The target was a MarR family protein from Nocardia.

Target sequence: MTITEARVMAAVKQHGPQSIAEVAANTGLSPRSVRGAVDELAYRGWLRRSGDHWDFTENGRAYINTPRGRNALDVPPLKAQAR

Starting antibody Fv, with heavy (HC) and light (LC) chains each numbered sequentially: VH: EVQLQQSGPELVKPGASVKMSCKASGYTFTDYNMHWVKQKPGQGLEWIGYIYPYTGRTKYNEKFKGKATLTSDKSSSTAYMELSSLTSEDSAVYYCARVDGGFYWGQGTLVTVSA VL: DIVMTQSPATLSVTPGDRVSLSCRASQSVEEFVHWYRQKSHESPRLLIKYASKLASGIPSRFSGSGSGSDFTLSINSVEPEDVGVYYCQNNLYQPITFGSGTKLEIK

In silico complex, binder last:
């Protein structure tokens, strides 16, 4: 899992289901980078598209709640979480 | 209701190819990965691989690279598996399975390879 | 590849018995183990998710436990319809792997 993918997963964990634009706003990543990350995470079975939003699969939600998953998502933000 | 309807049994000759189908209903086909599993008669379960239908990207168990080819058709909500260069070792029931946590299985397609 | 080792291979029991089926992974798979029952001439059916969570529509006599590399499926009072082969599944690492199965029989 890349740092970009970890930032996307962390944003979905913090904010719940999000569109590409919402994840981009919440992470500071470009929409293109977010698109690439959610597609890779969905291919791996961690995220799932539901309408225009992305959320965890059951498998992804189980993973992020393990000690290993918490460590993997503990990454520095690109953007200060001021708002 | 989620349903996976697989194509009927196939009797084929060695060296031939066969293509089987798995039609999904009751959910948004492109939102879930579709897995395929082999079971030889009276034996256990072997994972073949999966397709992510939204993009068509695939992942294969190394054991089945060159044997199995996974495709899908978004417009018909149907996943396909083609088996090539058939031998008697390919005689088995083949399952498709939608993954959402665990596997939710179709009824299986029996392939019999006979001279 | 993760090897999932099931024991016993065959278990012969009387209706009403409490039984336990063992599954051991060759390395830690955390809680990412699912259990299936396959009745004769049927596809597998999901029983237990993530080592311990009962799947929808499954009777409460089924339960699961374990974490890491050692997992147990329990049936607290076996019924005749529980006959079949039980498989555990590694769902953490690819390739996804299954145990060789435990065949449950009624005496």
């Amino acid at each position: 899992m890349t740092i970009t993918e970890a930032r996307v997963m962390a944003a979905v964990k913090q904010h719940g289901p999000q569109s590409i634009a919402e994840v981009a706003a919440n992470t500071g990543l470009s929409p293109r980078s977010v698109r690439g990350a959610v597609d890779e995470l969905a291919y791996r079975g961690w995220l799932r598209r539901s309408g225009d939003h992305w959320d965890f699969t059951e498998n992804g939600r189980a993973y992020i709640n393990t000690p290993r998953g918490r460590n993997a998502l503990d990454v520095p933000p690109l953007k200060a979480q001021a708002r | 209701e989620v349903q996976l309807q697989q194509s009927g049994p196939e009797l084929v000759k060695p060296g031939a190819s066969v293509k089987m189908s798995c039609k999904a209903s009751g959910y948004t086909f492109t939102d879930y990965n579709m897995h395929w599993v082999k079971q030889k008669p009276g034996q256990g379960l072997e994972w073949i691989g999966y397709i992510y239908p939204y993009t068509g990207r695939t992942k294969y168990n190394e054991k089945f690279k060159g044997k199995a080819t996974l495709t899908s058709d978004k417009s018909s909500s149907t996943a396909y598996m083609e088996l090539s260069s058939l031998t008697s070792e390919d005689s088995a029931v083949y399952y498709c399975a939608r993954v959402d946590g665990g596997f939710y299985w179709g009824q299986g397609t029996l392939v019999t390879v006979s001279a | 590849d993760i090897v999932m080792t099931q024991s016993p291979a065959t278990l012969s029991v009387t209706p009403g018995d409490r039984v336990s089926l063992s599954c051991r992974a060759s390395q830690s798979v955390e809680e990412f183990v699912h259990w299936y029952r396959q009745k004769s001439h049927e596809s597998p059916r999901l029983l237990i998710k993530y080592a311990s969570k009962l799947a929808s529509g499954i009777p409460s006599r089924f339960s699961g436990s374990g974490s890491g590399s050692d997992f147990t499926l329990s049936i607290n009072s076996v019924e005749p319809e529980d006959v079949g082969v039980y498989y555990c599944q590694n769902n953490l690492y690819q390739p996804i792997t299954f145990g060789s199965g435990t065949k449950l029989e009624i005496k």

Nothing here was measured; every structure and every effect on binding is a computed prediction.

## Round 1: LC F32D

With LC F32D, the Fv ranked far below the starting design, the initial reference, in predicted binding. LC Phe32, in CDR-L1, had rested against target Ala62 and Tyr63 on a helix. The aspartate variant could not be placed on the target with confidence, so its contacts are unknown. A methyl group and an aromatic ring make a good seat for phenylalanine, whereas a short carboxylate would probably lose that packing and be costly to bury.

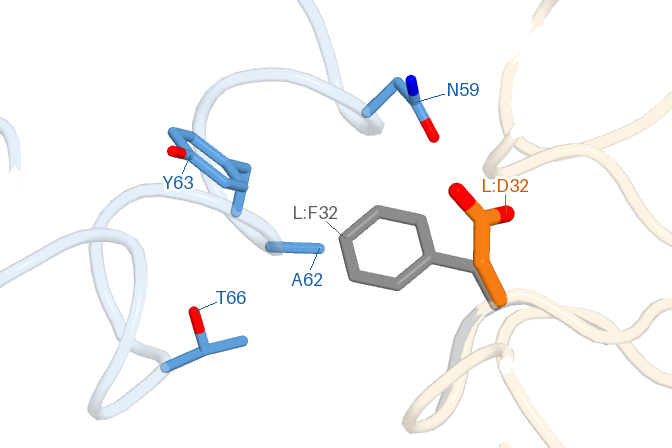
LC F32D overlaid on the reference pose near target Asn59, Ala62, Tyr63 and Thr66, with the old side chain in gray, the new one in orange and target residues in blue. Only one of the repeated predictions is pictured each time, with dashes for its possible hydrogen bonds; the discussion ignores those that don't recur across predictions.

## Round 2: HC Y32P

The HC Y32P variant was predicted to associate with the target far less readily than the reference. HC Tyr32, in CDR-H1, had lain against target Arg48, and no reliable binding mode emerged with proline. An aromatic ring offers a broad surface to an arginine side chain. Proline removes that surface, restricts the backbone and lacks an amide hydrogen, so lost packing, a distorted loop or both could have been responsible.

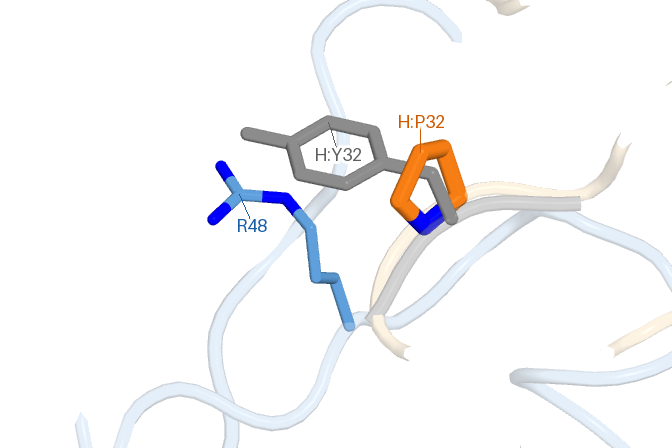
HC Y32P superimposed on the reference pose beside target Arg48.

## Round 3: HC Y50F and LC Y50K

Engineering in HC Y50F and LC Y50K together made the Fv a far looser predicted partner than the reference. HC Tyr50, in CDR-H2, had packed against target Tyr43 and hydrogen-bonded to its backbone. LC Tyr50, in CDR-L2, had covered target Glu58, Asn59 and Ala62, with a hydrogen bond to the Asn59 backbone.

The variant had no trustworthy pose. Phenylalanine keeps the ring but lacks the hydroxyl, while lysine trades the ring for a flexible, charged chain. Either loss could have mattered, and this round could not separate them.

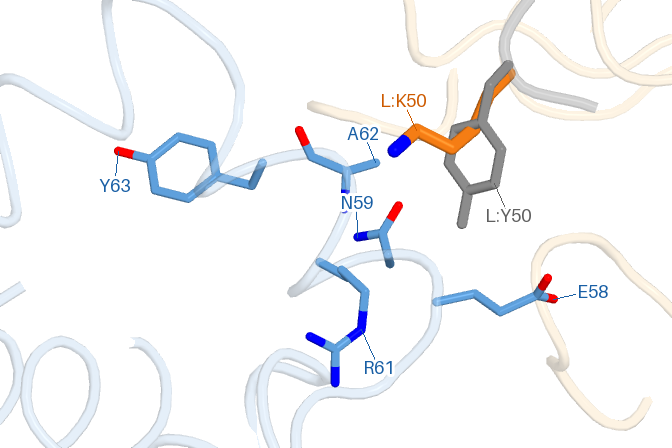
LC Y50K overlaid on the reference pose among target Glu58, Asn59, Arg61, Ala62 and Tyr63.

## Round 4: HC Y32Q and HC T58W

In the variant carrying HC Y32Q and HC T58W, modelled binding was far weaker than in the reference. HC Tyr32 had supplied packing against target Arg48, and HC Thr58, in CDR-H2, had used its backbone to hydrogen-bond to target Tyr43. The new complex was too uncertain to interpret.

As in round 2, the ring at HC position 32 was gone, which fits a need for aromatic packing there. However, a bulky tryptophan might also have displaced the backbone at HC position 58. The starting design remained the reference.

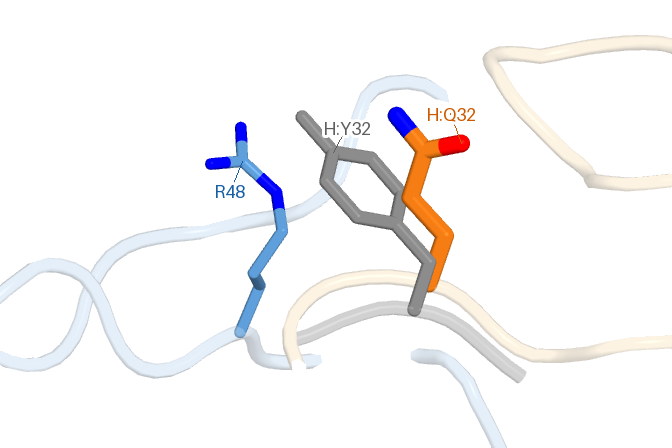
HC Y32Q laid over the reference pose next to target Arg48.

## Round 5: HC D31Y and HC Y54R

The HC D31Y and HC Y54R replacements together boosted predicted affinity. HC Asp31, in CDR-H1, had touched target Arg48 and formed a salt bridge with target Arg49. Tyrosine gave up that bridge but packed against both arginines, and its backbone hydrogen-bonded to Arg48.

In CDR-H2, HC Tyr54 had leaned on target Arg49, whereas the new arginine formed a salt bridge with target Asp39. Nearby, HC Tyr52 gained packing and a hydrogen bond with the same aspartate. The pair plausibly helped by recruiting Asp39 while keeping an aromatic ring against Arg49, though neither replacement can be credited alone. Both were carried into the new reference.

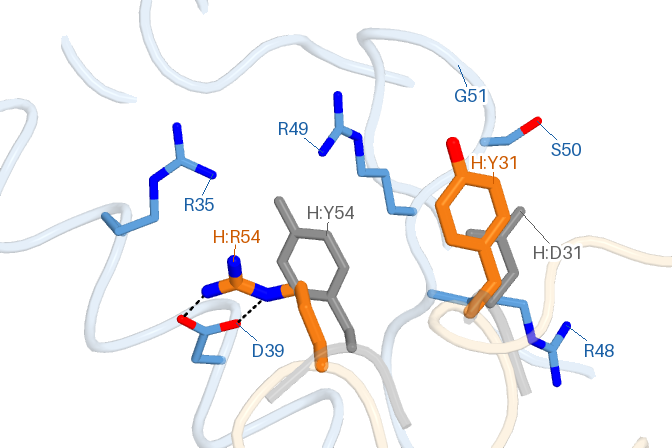
HC D31Y and HC Y54R with target Arg35, Asp39, Arg48, Arg49, Ser50 and Gly51.

## Round 6: LC Y50R

Against the target, the LC Y50R variant was predicted to perform far worse than the new reference. LC Tyr50 had been packing against target Glu58, Asn59 and Ala62 and hydrogen-bonding to the backbone and side chain of Asn59. With arginine, no convincing complex was found.

A positive charge near target Glu58 might look attractive, but that residue had a partner from the outset in framework residue LC Lys49. The tyrosine's shape and hydrogen bonding were probably worth more than added charge, a reading that also fits the lysine in round 3.

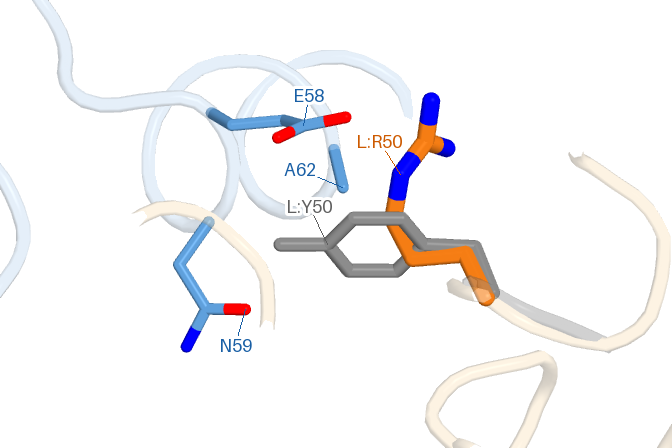
LC Y50R superimposed on the reference pose near target Glu58, Asn59 and Ala62.

## Round 7: LC L92F

With LC L92F, the Fv ranked below the reference as a predicted binder. LC Leu92, in CDR-L3, had only grazed target Arg68, and phenylalanine packed against it more fully. Elsewhere, though, LC Asn91 lost its hydrogen bond to target Asn59, and the HC Tyr31 backbone lost its bond to target Arg48. The larger ring may have shifted the seating of the whole Fv, gaining local contact at the expense of polar interactions. Leucine stayed.

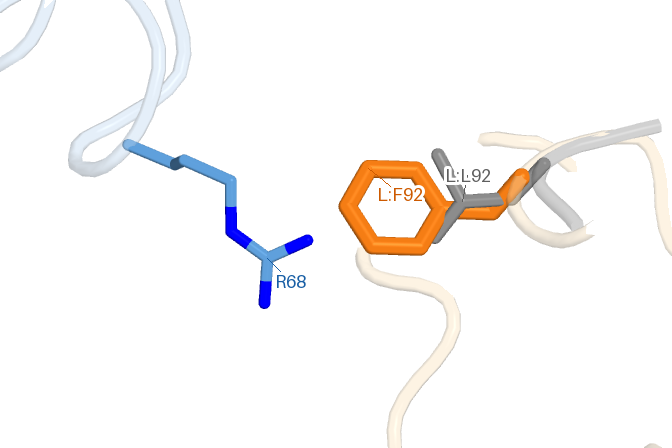
LC L92F beside target Arg68.

## Round 8: HC R57N

The HC R57N variant was expected to associate far less readily than the reference. HC Arg57, in CDR-H2, had formed a salt bridge with target Glu40 while lying against target Tyr43. The variant gave no dependable pose, but asparagine is neutral and much shorter, so it probably could supply neither the charge pairing nor the same packing.

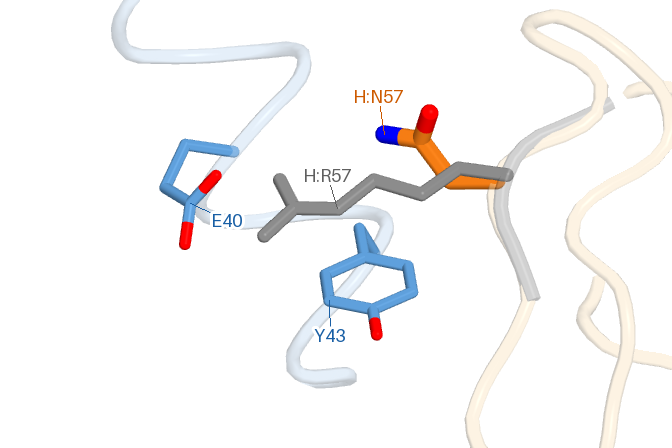
HC R57N overlaid on the reference pose with target Glu40 and Tyr43.

## Round 9: HC R57Y

Introducing HC R57Y gave the target a far looser partner than the reference, according to the prediction. Again, the new contacts could not be assigned reliably. Tyrosine could in principle pack against target Tyr43, but it cannot replace the salt bridge to target Glu40. Since neither a small polar residue nor a large aromatic one substituted for HC Arg57, its combination of reach and positive charge appeared important.

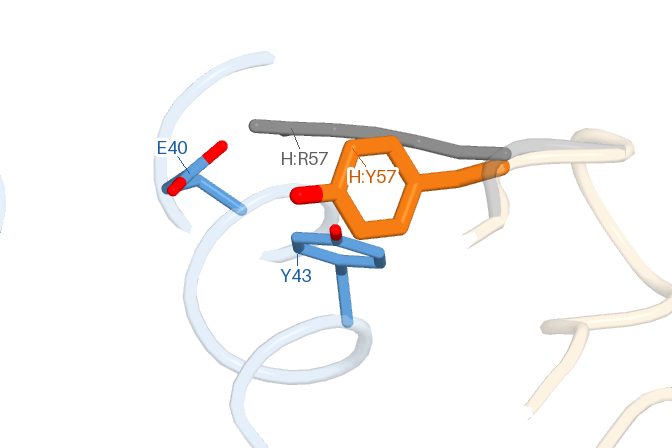
HC R57Y laid over the reference pose with target Glu40 and Tyr43.

## Round 10: HC T55R

In the HC T55R variant, the computed interaction with the target was stronger than in the reference. HC Thr55, in CDR-H2, had scarcely reached target Asp39. Arginine both packed against it and formed a salt bridge.

There were apparent costs: HC Tyr52 lost its packing against target Asp39, although their hydrogen bond survived, and HC Arg54 now sat near the like charge of target Arg49. The new ion pair presumably outweighed these, helped by the threonine having little contact to lose. This variant became the reference.

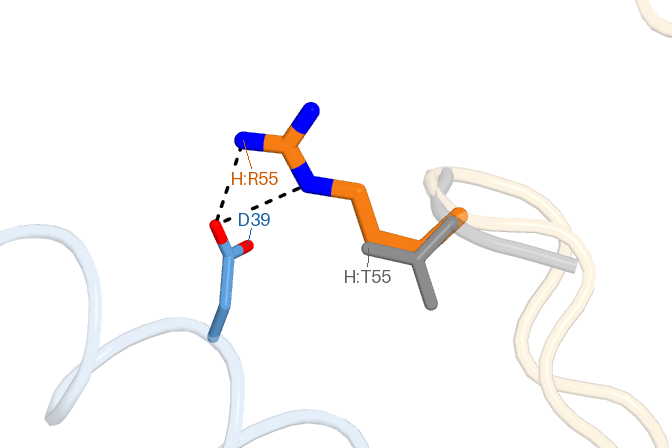
HC T55R next to target Asp39.

## Round 11: HC Y52F and LC F32I

Combining HC Y52F with LC F32I severely compromised predicted affinity. HC Tyr52 had hydrogen-bonded to target Asp39 and packed against target Ala42 and Tyr43, while LC Phe32 had sat on target Ala62 and Tyr63. The variant's placement was uncertain.

Both replacements look conservative, yet one removes a hydrogen-bonding hydroxyl and the other exchanges a flat ring for a branched chain. Together with round 1, this is compatible with LC position 32 needing an aromatic residue, but the lost hydroxyl could equally explain the drop.

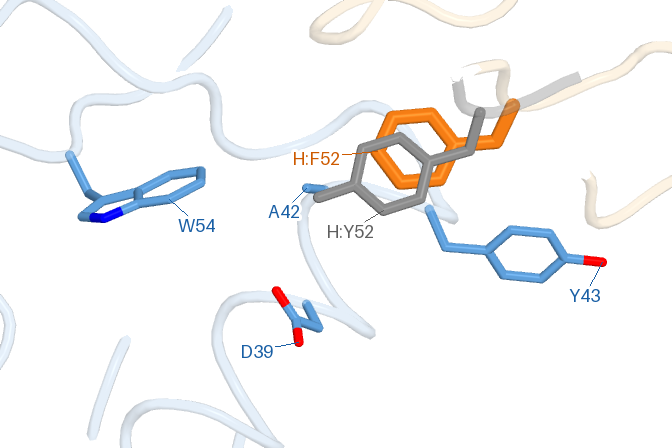
HC Y52F among target Asp39, Ala42, Tyr43 and Trp54.

## Round 12: HC D100N and LC L92Q

The variant with HC D100N and LC L92Q performed about on par with the reference in predicted binding. By this stage HC Asp100, in CDR-H3, had a salt bridge with target Arg48 but also lay near the negative charge of target Glu58. Asparagine made only glancing contact with either, so losing an attraction may have been offset by relieving a repulsion.

LC Gln92 remained as marginal to target Arg68 as leucine had been, and HC Tyr52 regained its packing against target Asp39. Neither replacement was kept.

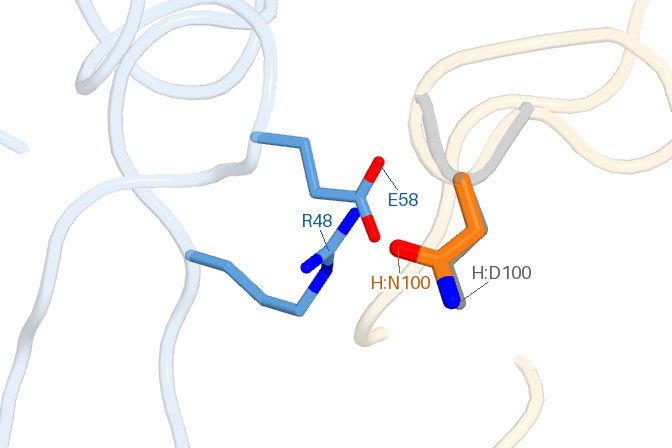
HC D100N with target Arg48 and Glu58.

## Round 13: HC N33Y and HC T58I

With HC N33Y and HC T58I, the Fv was predicted to rank far below the reference. HC Asn33, in CDR-H1, had hydrogen-bonded to the backbone of target Ala42 and Tyr43, and the HC Thr58 backbone had also bonded to Tyr43. No credible pose was obtained for the variant.

An asparagine that reaches the target's backbone probably leaves little room for tyrosine. Still, both variants that replaced HC Thr58 fared badly, and that position was never changed alone, so the cause remained open.

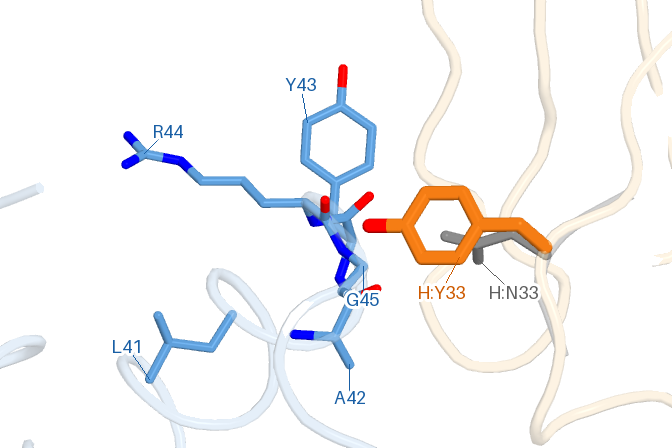
HC N33Y superimposed on the reference pose along target Leu41, Ala42, Tyr43, Arg44 and Gly45.

## Round 14: LC E30D

The LC E30D variant was modelled as associating about as readily as the reference. LC Glu30, in CDR-L1, had formed a salt bridge with target Arg68, and aspartate preserved it. The long, flexible arginine could presumably accommodate a partner shorter by one methylene. With no clear gain, glutamate stayed.

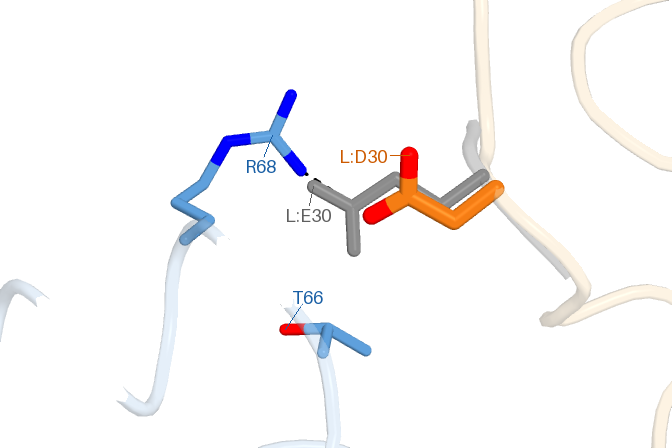
LC E30D near target Thr66 and Arg68.

## Round 15: HC G102S

Building in HC G102S made the Fv a tighter predicted partner than the reference. HC Gly102, in CDR-H3, had made no consistent contact with the target. Serine hydrogen-bonded to target Glu58 through both its backbone and its side chain, while HC Asp100 and LC Tyr50 gained hydrogen bonds to the Glu58 backbone.

A small hydroxyl suits a carboxylate without demanding much space, and replacing glycine may also have steadied the loop. The replacement was kept.

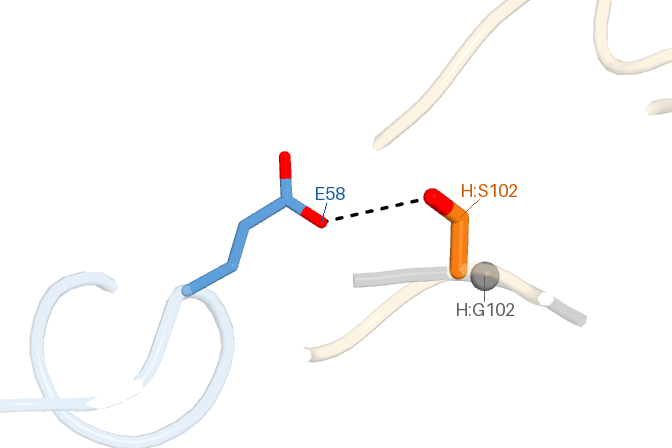
HC G102S beside target Glu58.

## The resulting design

The best design carried HC D31Y, Y54R, T55R and G102S with an unchanged LC, and it ranked far above the start in predicted binding.

Final sequence: VH: EVQLQQSGPELVKPGASVKMSCKASGYTFTYYNMHWVKQKPGQGLEWIGYIYPRRGRTKYNEKFKGKATLTSDKSSSTAYMELSSLTSEDSAVYYCARVDGSFYWGQGTLVTVSA VL: DIVMTQSPATLSVTPGDRVSLSCRASQSVEEFVHWYRQKSHESPRLLIKYASKLASGIPSRFSGSGSGSDFTLSINSVEPEDVGVYYCQNNLYQPITFGSGTKLEIK

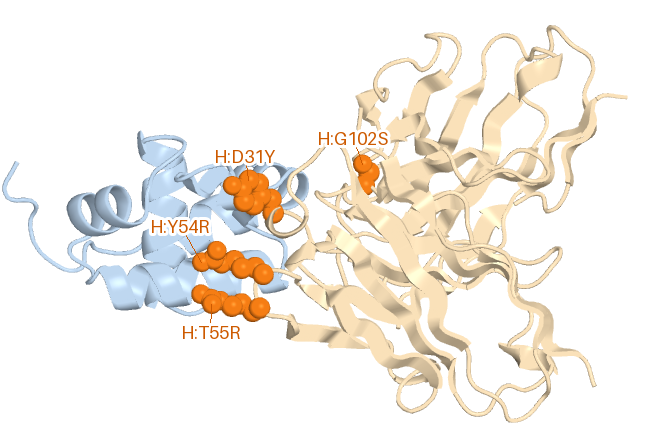
The whole final complex, with the target in pale blue, the Fv in pale orange and the side chains that differ from the start as orange spheres.

## What this target wants from a binder

The predictions favored long, positive side chains facing target Asp39 and Glu40. HC Arg55 and Arg57 had support from single replacements, while HC Arg54 arrived as half of a pair. Next to that acidic patch, target Tyr43 was held by the aromatic HC Tyr50 and Tyr52, the compact HC Asn33 and the backbone of HC Thr58.

Aromatic residues were also favored against target Arg48 and Arg49, where HC Tyr31 met both and HC Tyr32 met Arg48, and along the helix around target Ala62, covered by LC Phe32 and Tyr50. Target Glu58 and Asn59 suited polar partners, supplied by HC Ser102, the HC Asp100 backbone, and LC Lys49, Tyr50 and Asn91. Either acidic residue served at LC position 30, opposite target Arg68.

The predictions argued against putting charges in place of LC Phe32 or Tyr50, proline at HC position 32, neutral residues at HC position 57 or a bulky ring at LC position 92. Paired replacements also suggested caution about removing tyrosine hydroxyls or adding bulk around target Tyr43. The gains traceable to a single replacement came from giving a barely engaged position a side chain that complemented a nearby target carboxylate.